# Fitting a minibinder to a FAS1 domain-containing protein

The surface this binder covers combines hydrophobic helical patches, exposed strand backbone and loops bearing acidic side chains. It belongs to a FAS1 domain-containing protein from Chitinophagaceae, and the binder is a helical miniprotein of 76 residues.

Target sequence: MKKIRNYILFGCIILVAFQSCKKDHIIGGSLHSAKFKGTTYEYLHTNRLFDTLILLIDKTGLKDEVNASNTTFFAPTNYCIYNYVKKVVQTRLQLQTGNENLVFNFDQLDFPSLKDSLRAYIFQGNIIRDSLNKNGTLYTAKDGEQRLITLEEDPSNTYVNAGFTDRPKYIYITKIFGARDPVDPDSLAALPESQRDVKDIIQSSGIITNNGVVHVIGNSHIFTFAKQPK

Starting binder: SEEEKRQRIIAYLLLEVAKKHPLYAEIFEGVEYEEEKPTKEDVEFVLEVFKEAANYNPILMKKAFKKAVEKKKKLQ

Predicted starting complex, target first:
């Protein structure tokens, strides 16, 4: 009884820590990987952070491809799509027209032209943590382009400073521009912006659906892996 | 040691958060929290669970961890 109570107590403590962050627009799964009884498309309906993504899937006609068996989907949140609309499309139009007050909204997107852009987030096969390492693997998305998927240690001292002996390891998805970015900071800093890779953390990984796997990309990601115009 | 003291404080703060949760507060009502608190085995268990959670949910766990550190600073 004491042993069972101790494990229940510590399990509950971890769940409470998760719940204390739920209002910060962060998607949390279980302590390990989440299992969801439903399709990937149905999973997306469980969290309002995917409302814009659902609209994008519907308007591009990709529901069946997202729900295809044995499929891994890297899901951008509303923030990722908002970043694209405001930081890329709106900014480009403002620069081109010289109108700093120009407003561009999601509903003005050319959705047929974004079909392949969304396919860049859909992969055949189950891409899971156990298959990944620091060097990474190139995977071909449904749009025919490759993405580098890596498993890398937390680069910060957050957990080391708290006395953890091991750093947690995170999944990253990278669109490579030119050659893969060098590890050396001076070499990286010497690259022009156009040749720097676009690398994004997975904020919630390994969600198992009836048809495949979902990885939720971090909110700072810009949909289409686009770079901000200057 | 200083590290053992810090780990005990973190575990204590996590227990206090659980006690205030609406779903779990009822279950833990009247549960006795010892001043010596978690054993060495309990601390190792909590740290392993945190590491696994941080592996799968890096941003959520980092925010939760920062909140726990902030509460520790207020206790000092």
């Amino acid at each position: 009884m004491k042993k069972i109570r101790n494990y229940i107590l510590f399990g509950c403590i971890i769940l409470v820590a998760f719940q204390s962050c739920k209002k910060d627009h962060i998607i949390g799964g279980s302590l390990h990987s989440a299992k969801f009884k439903g399709t990937t498309y149905e999973y997306l309906h469980t969290n309002r952070l995917f409302d814009t993504l659902i609209l994008l899937i519907d308007k591009t006609g990709l529901k069946d491809e997202v729900n295809a068996s044995n499929t891994t989907f890297f899901a951008p949140t509303n923030y990722c799509i908002y970043n694209y609309v405001k930081k890329v499309v709106q900014t480009r139009l403002q620069l081109q027209t010289g109108n700093e007050n120009l407003v561009f909204n999601f509903d003005q997107l050319d959705f047929p032209s974004l079909k392949d852009s969304l396919r860049a987030y859909i992969f055949q096969g189950n891409i899971i943590r156990d298959s990944l390492n620091k060097n990474g693997t190139l995977y071909t998305a449904k749009d025919g382009e490759q993405r580098l998927i890596t498993l890398e240690e937390d680069p910060s001292n957050t957990y080391v400073n708290a006395g953890f002996t091991d750093r947690p390891k995170y999944i990253y998805i990278t669109k490579i521009f030119g050659a893969r970015d060098p590890v050396d900071p001076d070499s990286l800093a010497a690259l022009p912006e156009s040749q720097r890779d676009v690398k994004d953390i997975i904020q919630s990984s390994g969600i198992i659906t009836n048809n495949g796997v979902v990885h939720v990309i971090g909110n700072s990601h810009i949909f289409t892996f686009a770079k901000q115009p200057k | 040691s200083e590290e053992e003291k810090r780990q005990r404080i973190i575990a204590y703060l996590l227990l206090e958060v659980a006690k205030k949760h609406p779903l779990y507060a009822e279950i833990f009502e009247g549960v006795e929290y010892e001043e010596e608190k978690p054993t060495k085995e309990d601390v190792e268990f909590v740290l392993e669970v945190f590491k696994e959670a941080a592996n799968y949910n890096p941003i959520l766990m980092k925010k939760a961890f920062k909140k726990a550190v902030e509460k520790k600073k207020k206790l000092q």

All structures and effects here are computed, not measured, with each outcome drawn from a comparison of predicted interfaces. Each variant is built on the current lead, the best design so far. Residues belong to the binder unless identified as the target's.

## Helix 3, helix 4 and the loop between them

What do A18G, H21N and N57L do together? They bring a large predicted loss. Loop residue N57 hydrogen-bonds to target S204 and the backbone of target G29, which a leucine side chain cannot do. A18 and H21 have no stable contacts, but their edits may also contribute.

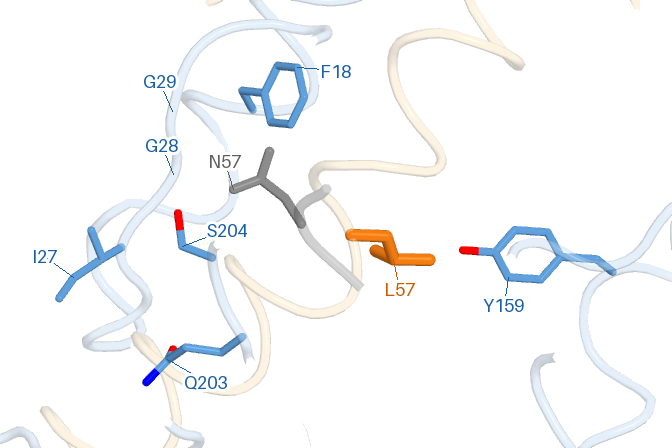
N57L is overlaid on the lead's pose near target G29 and S204, with the old side chain gray, the new one orange and target residues blue. Only one of the repeated predictions is pictured each time, with dashes for its possible hydrogen bonds; the discussion ignores those that don't recur across predictions.

How does a variant with A18V, Y24N, F50Q and K62F fare? It ranks far lower, and cannot be reliably placed on the target. On helix 4, K62 forms a salt bridge with target D154 and a hydrogen bond with target S156, both impossible for phenylalanine's ring. On helix 3, F50Q removes a ring resting against target F164.

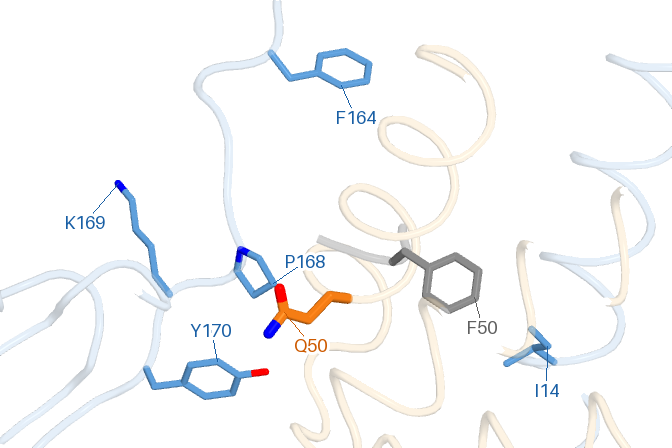
F50Q is shown with target F164, P168 and Y170.

What about F28N, F50M, Y56F and K62R? The predicted loss is large. Y56 lies against target H32 and R129 and makes a backbone hydrogen bond with target S205. Phenylalanine could keep those contacts, and arginine keeps K62's charge, so the cause is unclear. Losing the rings of F50 and of helix 2's F28 may matter.

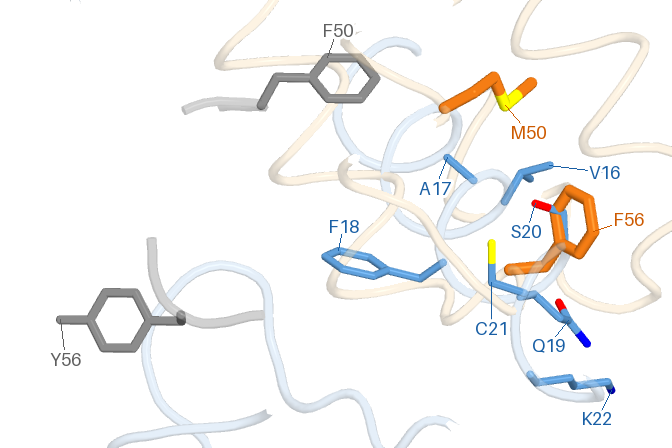
Y56F and F50M are overlaid near target V16, F18 and Q19.

Where do V17R, F50Q and K63I leave the design? It ranks far below the current lead. Of these positions, only F50 steadily touches the target, and polar glutamine is probably a poor partner for target F164. The other edits could act through the binder's fold.

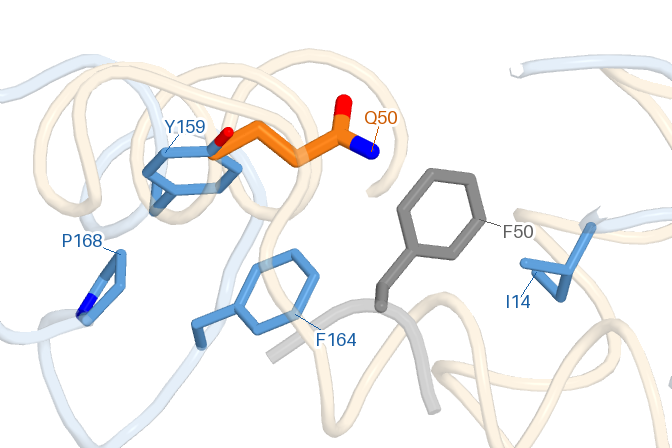
F50Q is overlaid beside target Y159 and F164.

What follows from F45L, F50Y and L60V? They are predicted to destabilize the complex greatly. F45, on helix 3, nestles against target Y7 and F10, and leucine offers these rings less flat surface. F50Y adds a hydroxyl at a hydrophobic contact, while L60 has no lasting target partner.

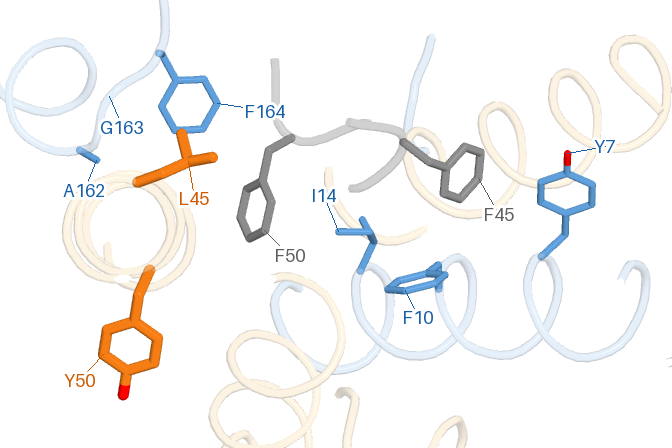
F45L and F50Y are overlaid near target Y7, F10 and F164.

How do L15Y, P58D and L60V compare? This variant ranks far lower. P58, at the start of helix 4, fits against target Y170, I201 and Q203. Aspartate would put a charge on that largely nonpolar patch, plausibly at a cost. Neither leucine steadily meets the target.

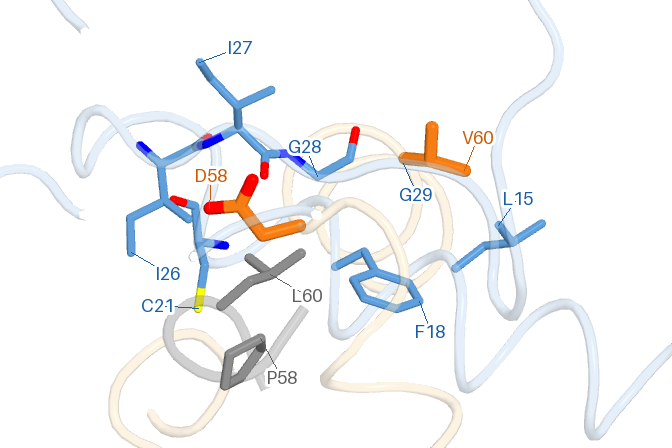
P58D and L60V are overlaid with target F18, I26 and I27.

What is the effect of R6E, Y24F and L47M? It is a predicted loss. L47, on helix 3, leans on target F164, where flexible methionine may settle less well. R6 only grazes target N161 and A162, and Y24 has no regular partner. The variant's placement is too uncertain to reveal new contacts.

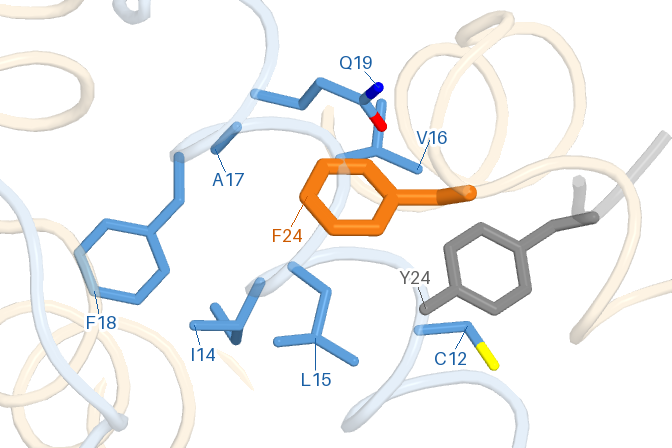
Y24F is overlaid near target I14, L15 and F18.

And if F45L and F50Y come with E52D and K63R? The design ranks lower. The contacts at stake again involve target Y7, F10 and F164, while the other edits preserve charge at positions with little or no contact. The repeated loss casts suspicion on the aromatic edits without separating them.

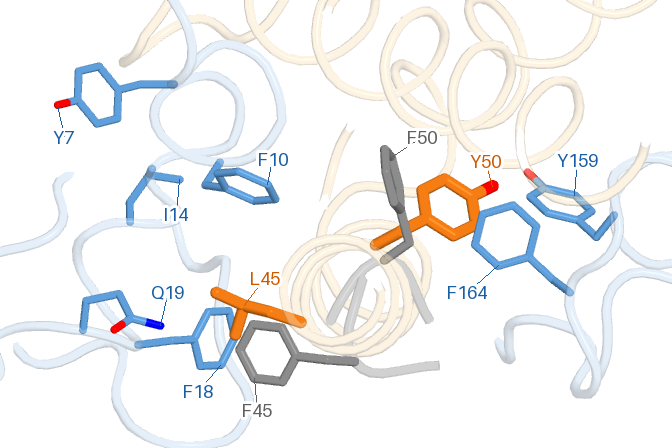
F45L and F50Y appear with target Y7, F10 and F164.

What happens with V17I, Y56W and L60V? A large loss is predicted. Tryptophan may be too bulky for Y56's place beside target H32 and R129. However, every variant containing L60V fares badly, so valine's poor fit to helices is another possible cause.

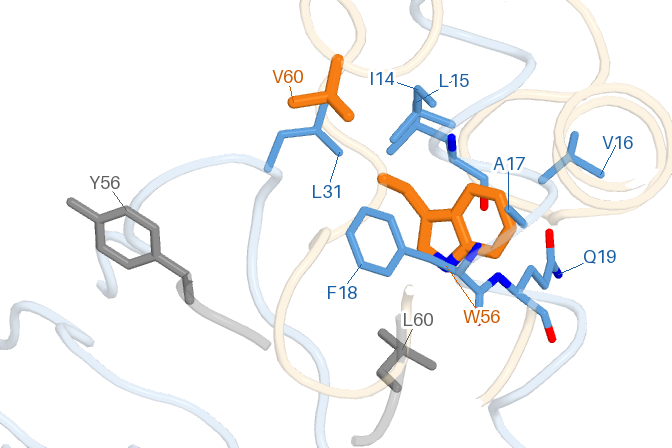
Y56W and L60V are overlaid near target F18 and L31.

How does the complex respond to L14F, V49A and Y56E? These edits are predicted to destabilize it severely. Glutamate might pair with target R129, but it gives up Y56's ring, which may be what that surface needs. V49 only brushes target I14, and L14 has no stable contact.

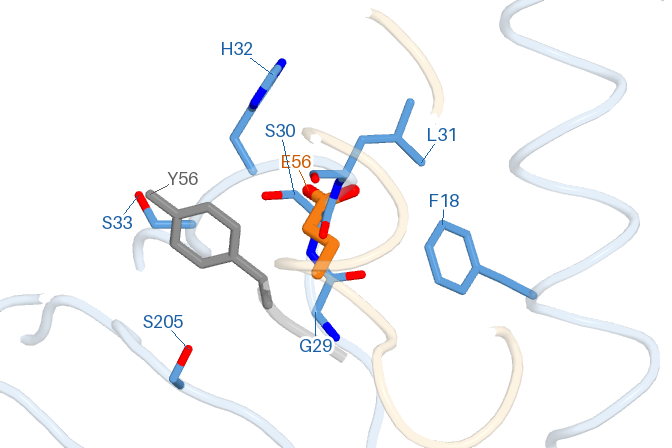
Y56E is overlaid beside target H32 and S205.

What comes of L14Y, L47E and A53S? The variant ranks far lower, so the starting design remains the current lead. L47E swaps a hydrophobic neighbor of target F164 for a carboxylate, which would probably be costly to bury. L14 and A53 lack consistent target contacts.

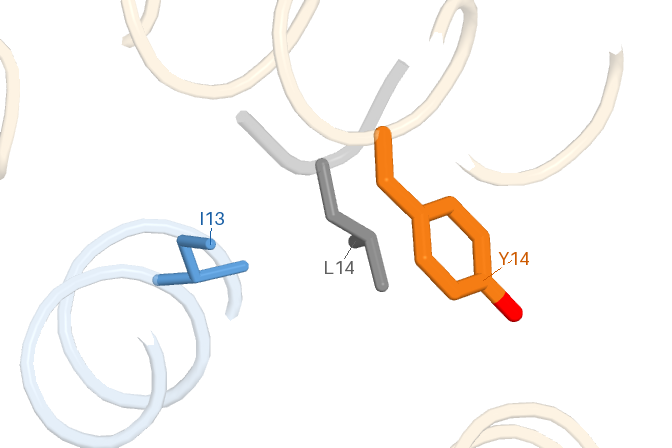
L14Y is overlaid near target I13.

What does E48K do alone? It ranks higher and becomes the current lead. Neither glutamate nor lysine at this helix 3 position steadily touches the target, but the binder shifts and K66 comes to rest on target T158. The gain belongs to this edit, although no direct contact explains it.

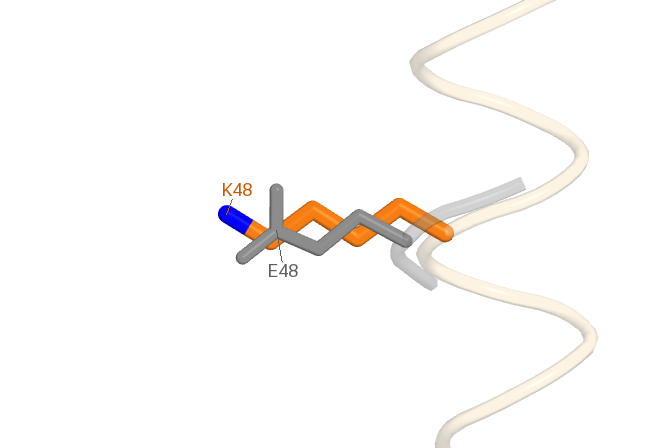
E48K is shown with no target residue close enough to draw.

## Helices 1 and 2 and the surrounding loops

With K48 in place, what do A18G, I27K, V31K and N57H do? They give a large predicted gain, and all are carried forward. N57, by now hydrogen-bonded to the backbone of target G28, becomes a histidine lying against target F18. K27 keeps isoleucine's contact with target I13, K31 grazes that same residue, and G18 has no stable partner.

The binder also moves. On helix 1, R8 meets target Y7, while A11 and L14 meet target F10. Meanwhile F50 leaves target Y159 and F164, and I59 leaves target Q203. Recruiting helix 1 may explain the gain, but no single edit can claim it.

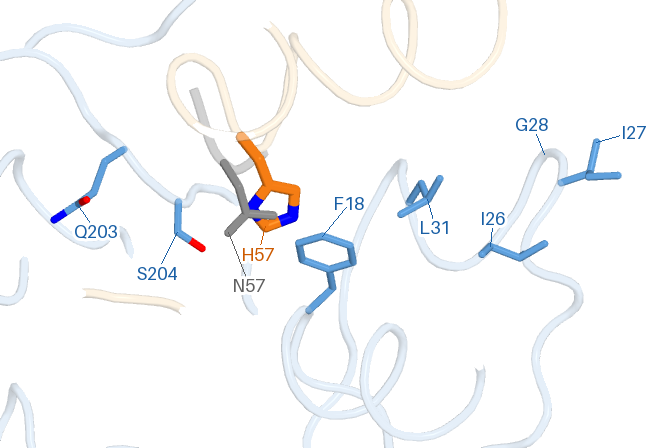
N57H is shown with target F18, G28 and S204.

Where do K27N, Y33F, A53G and N55F place the design? It ranks far below the current lead. N55, on helix 3, hydrogen-bonds to target R129 and the backbone of target K169. Loop residue Y33 bonds to the backbone of target N6 and F10. Phenylalanine lacks both residues' polar side-chain groups, a likely reason for the loss, though glycine may also loosen helix 3 and K27N may weaken the contact with target I13.

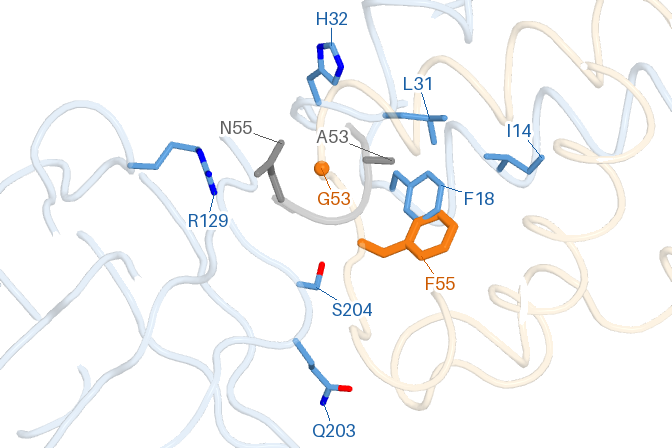
N55F and A53G are overlaid near target L31, H32 and R129.

What changes with H21N, E36P and K71F? They are predicted to stabilize the complex, and this variant becomes the current lead. Loop position 21 skims target Q203 before and after, P36 loses glutamate's faint touch on target Y7, and position 71 on helix 4 still has no steady partner. As the binder shifts, R8, L14 and F28 lose contacts with target Y7, I14 and F10, respectively. These changes do not explain the gain.

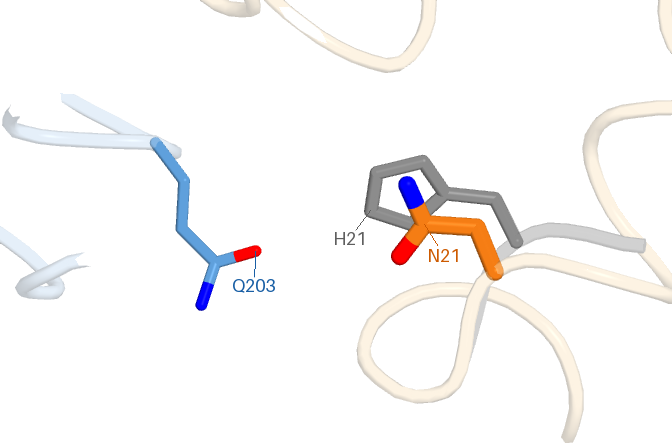
H21N is shown beside target Q203.

## The whole interface

The best design overall carries A18G, H21N, I27K, V31K, E36P, E48K, N57H and K71F. It ranks far higher than the start, and its interface is predicted with confidence.

Final binder: SEEEKRQRIIAYLLLEVGKKNPLYAEKFEGKEYEEPKPTKEDVEFVLKVFKEAANYHPILMKKAFKKAVEFKKKLQ

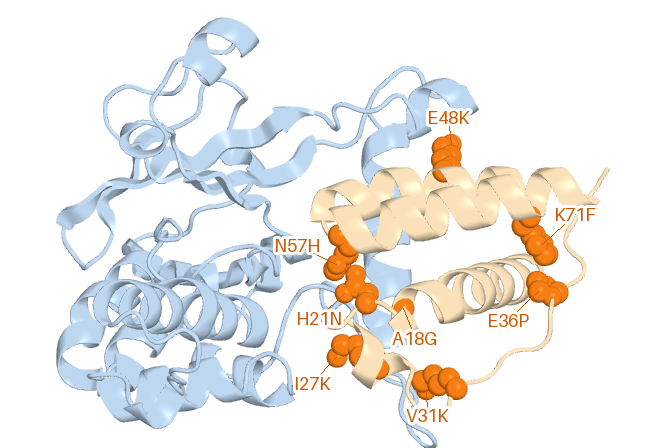
The final complex shows the target in pale blue and the binder in pale orange, with side chains that differ from the start as orange spheres.

What does this target want from a binder? The predictions favor nonpolar side chains on its hydrophobic patches: L47 and F65 at target F164, P58 at target Y170 and I201, I10 at target F10 and I14, and P22 and L23 around target L49.

They also favor matched polar groups. K51 and K62 pair with target D166 and D154, while E26 and E29 pair with target R48. N55 hydrogen-bonds to target R129 and K169, and Y56 joins backbones with target S205. Lysine is preferred over glutamate at position 48, which ends up against target F164.

The predictions disfavor variants that put acids at positions 47, 56 or 58, or phenylalanine at 55 or 62. Those edits always come with others, so each warning is an inference.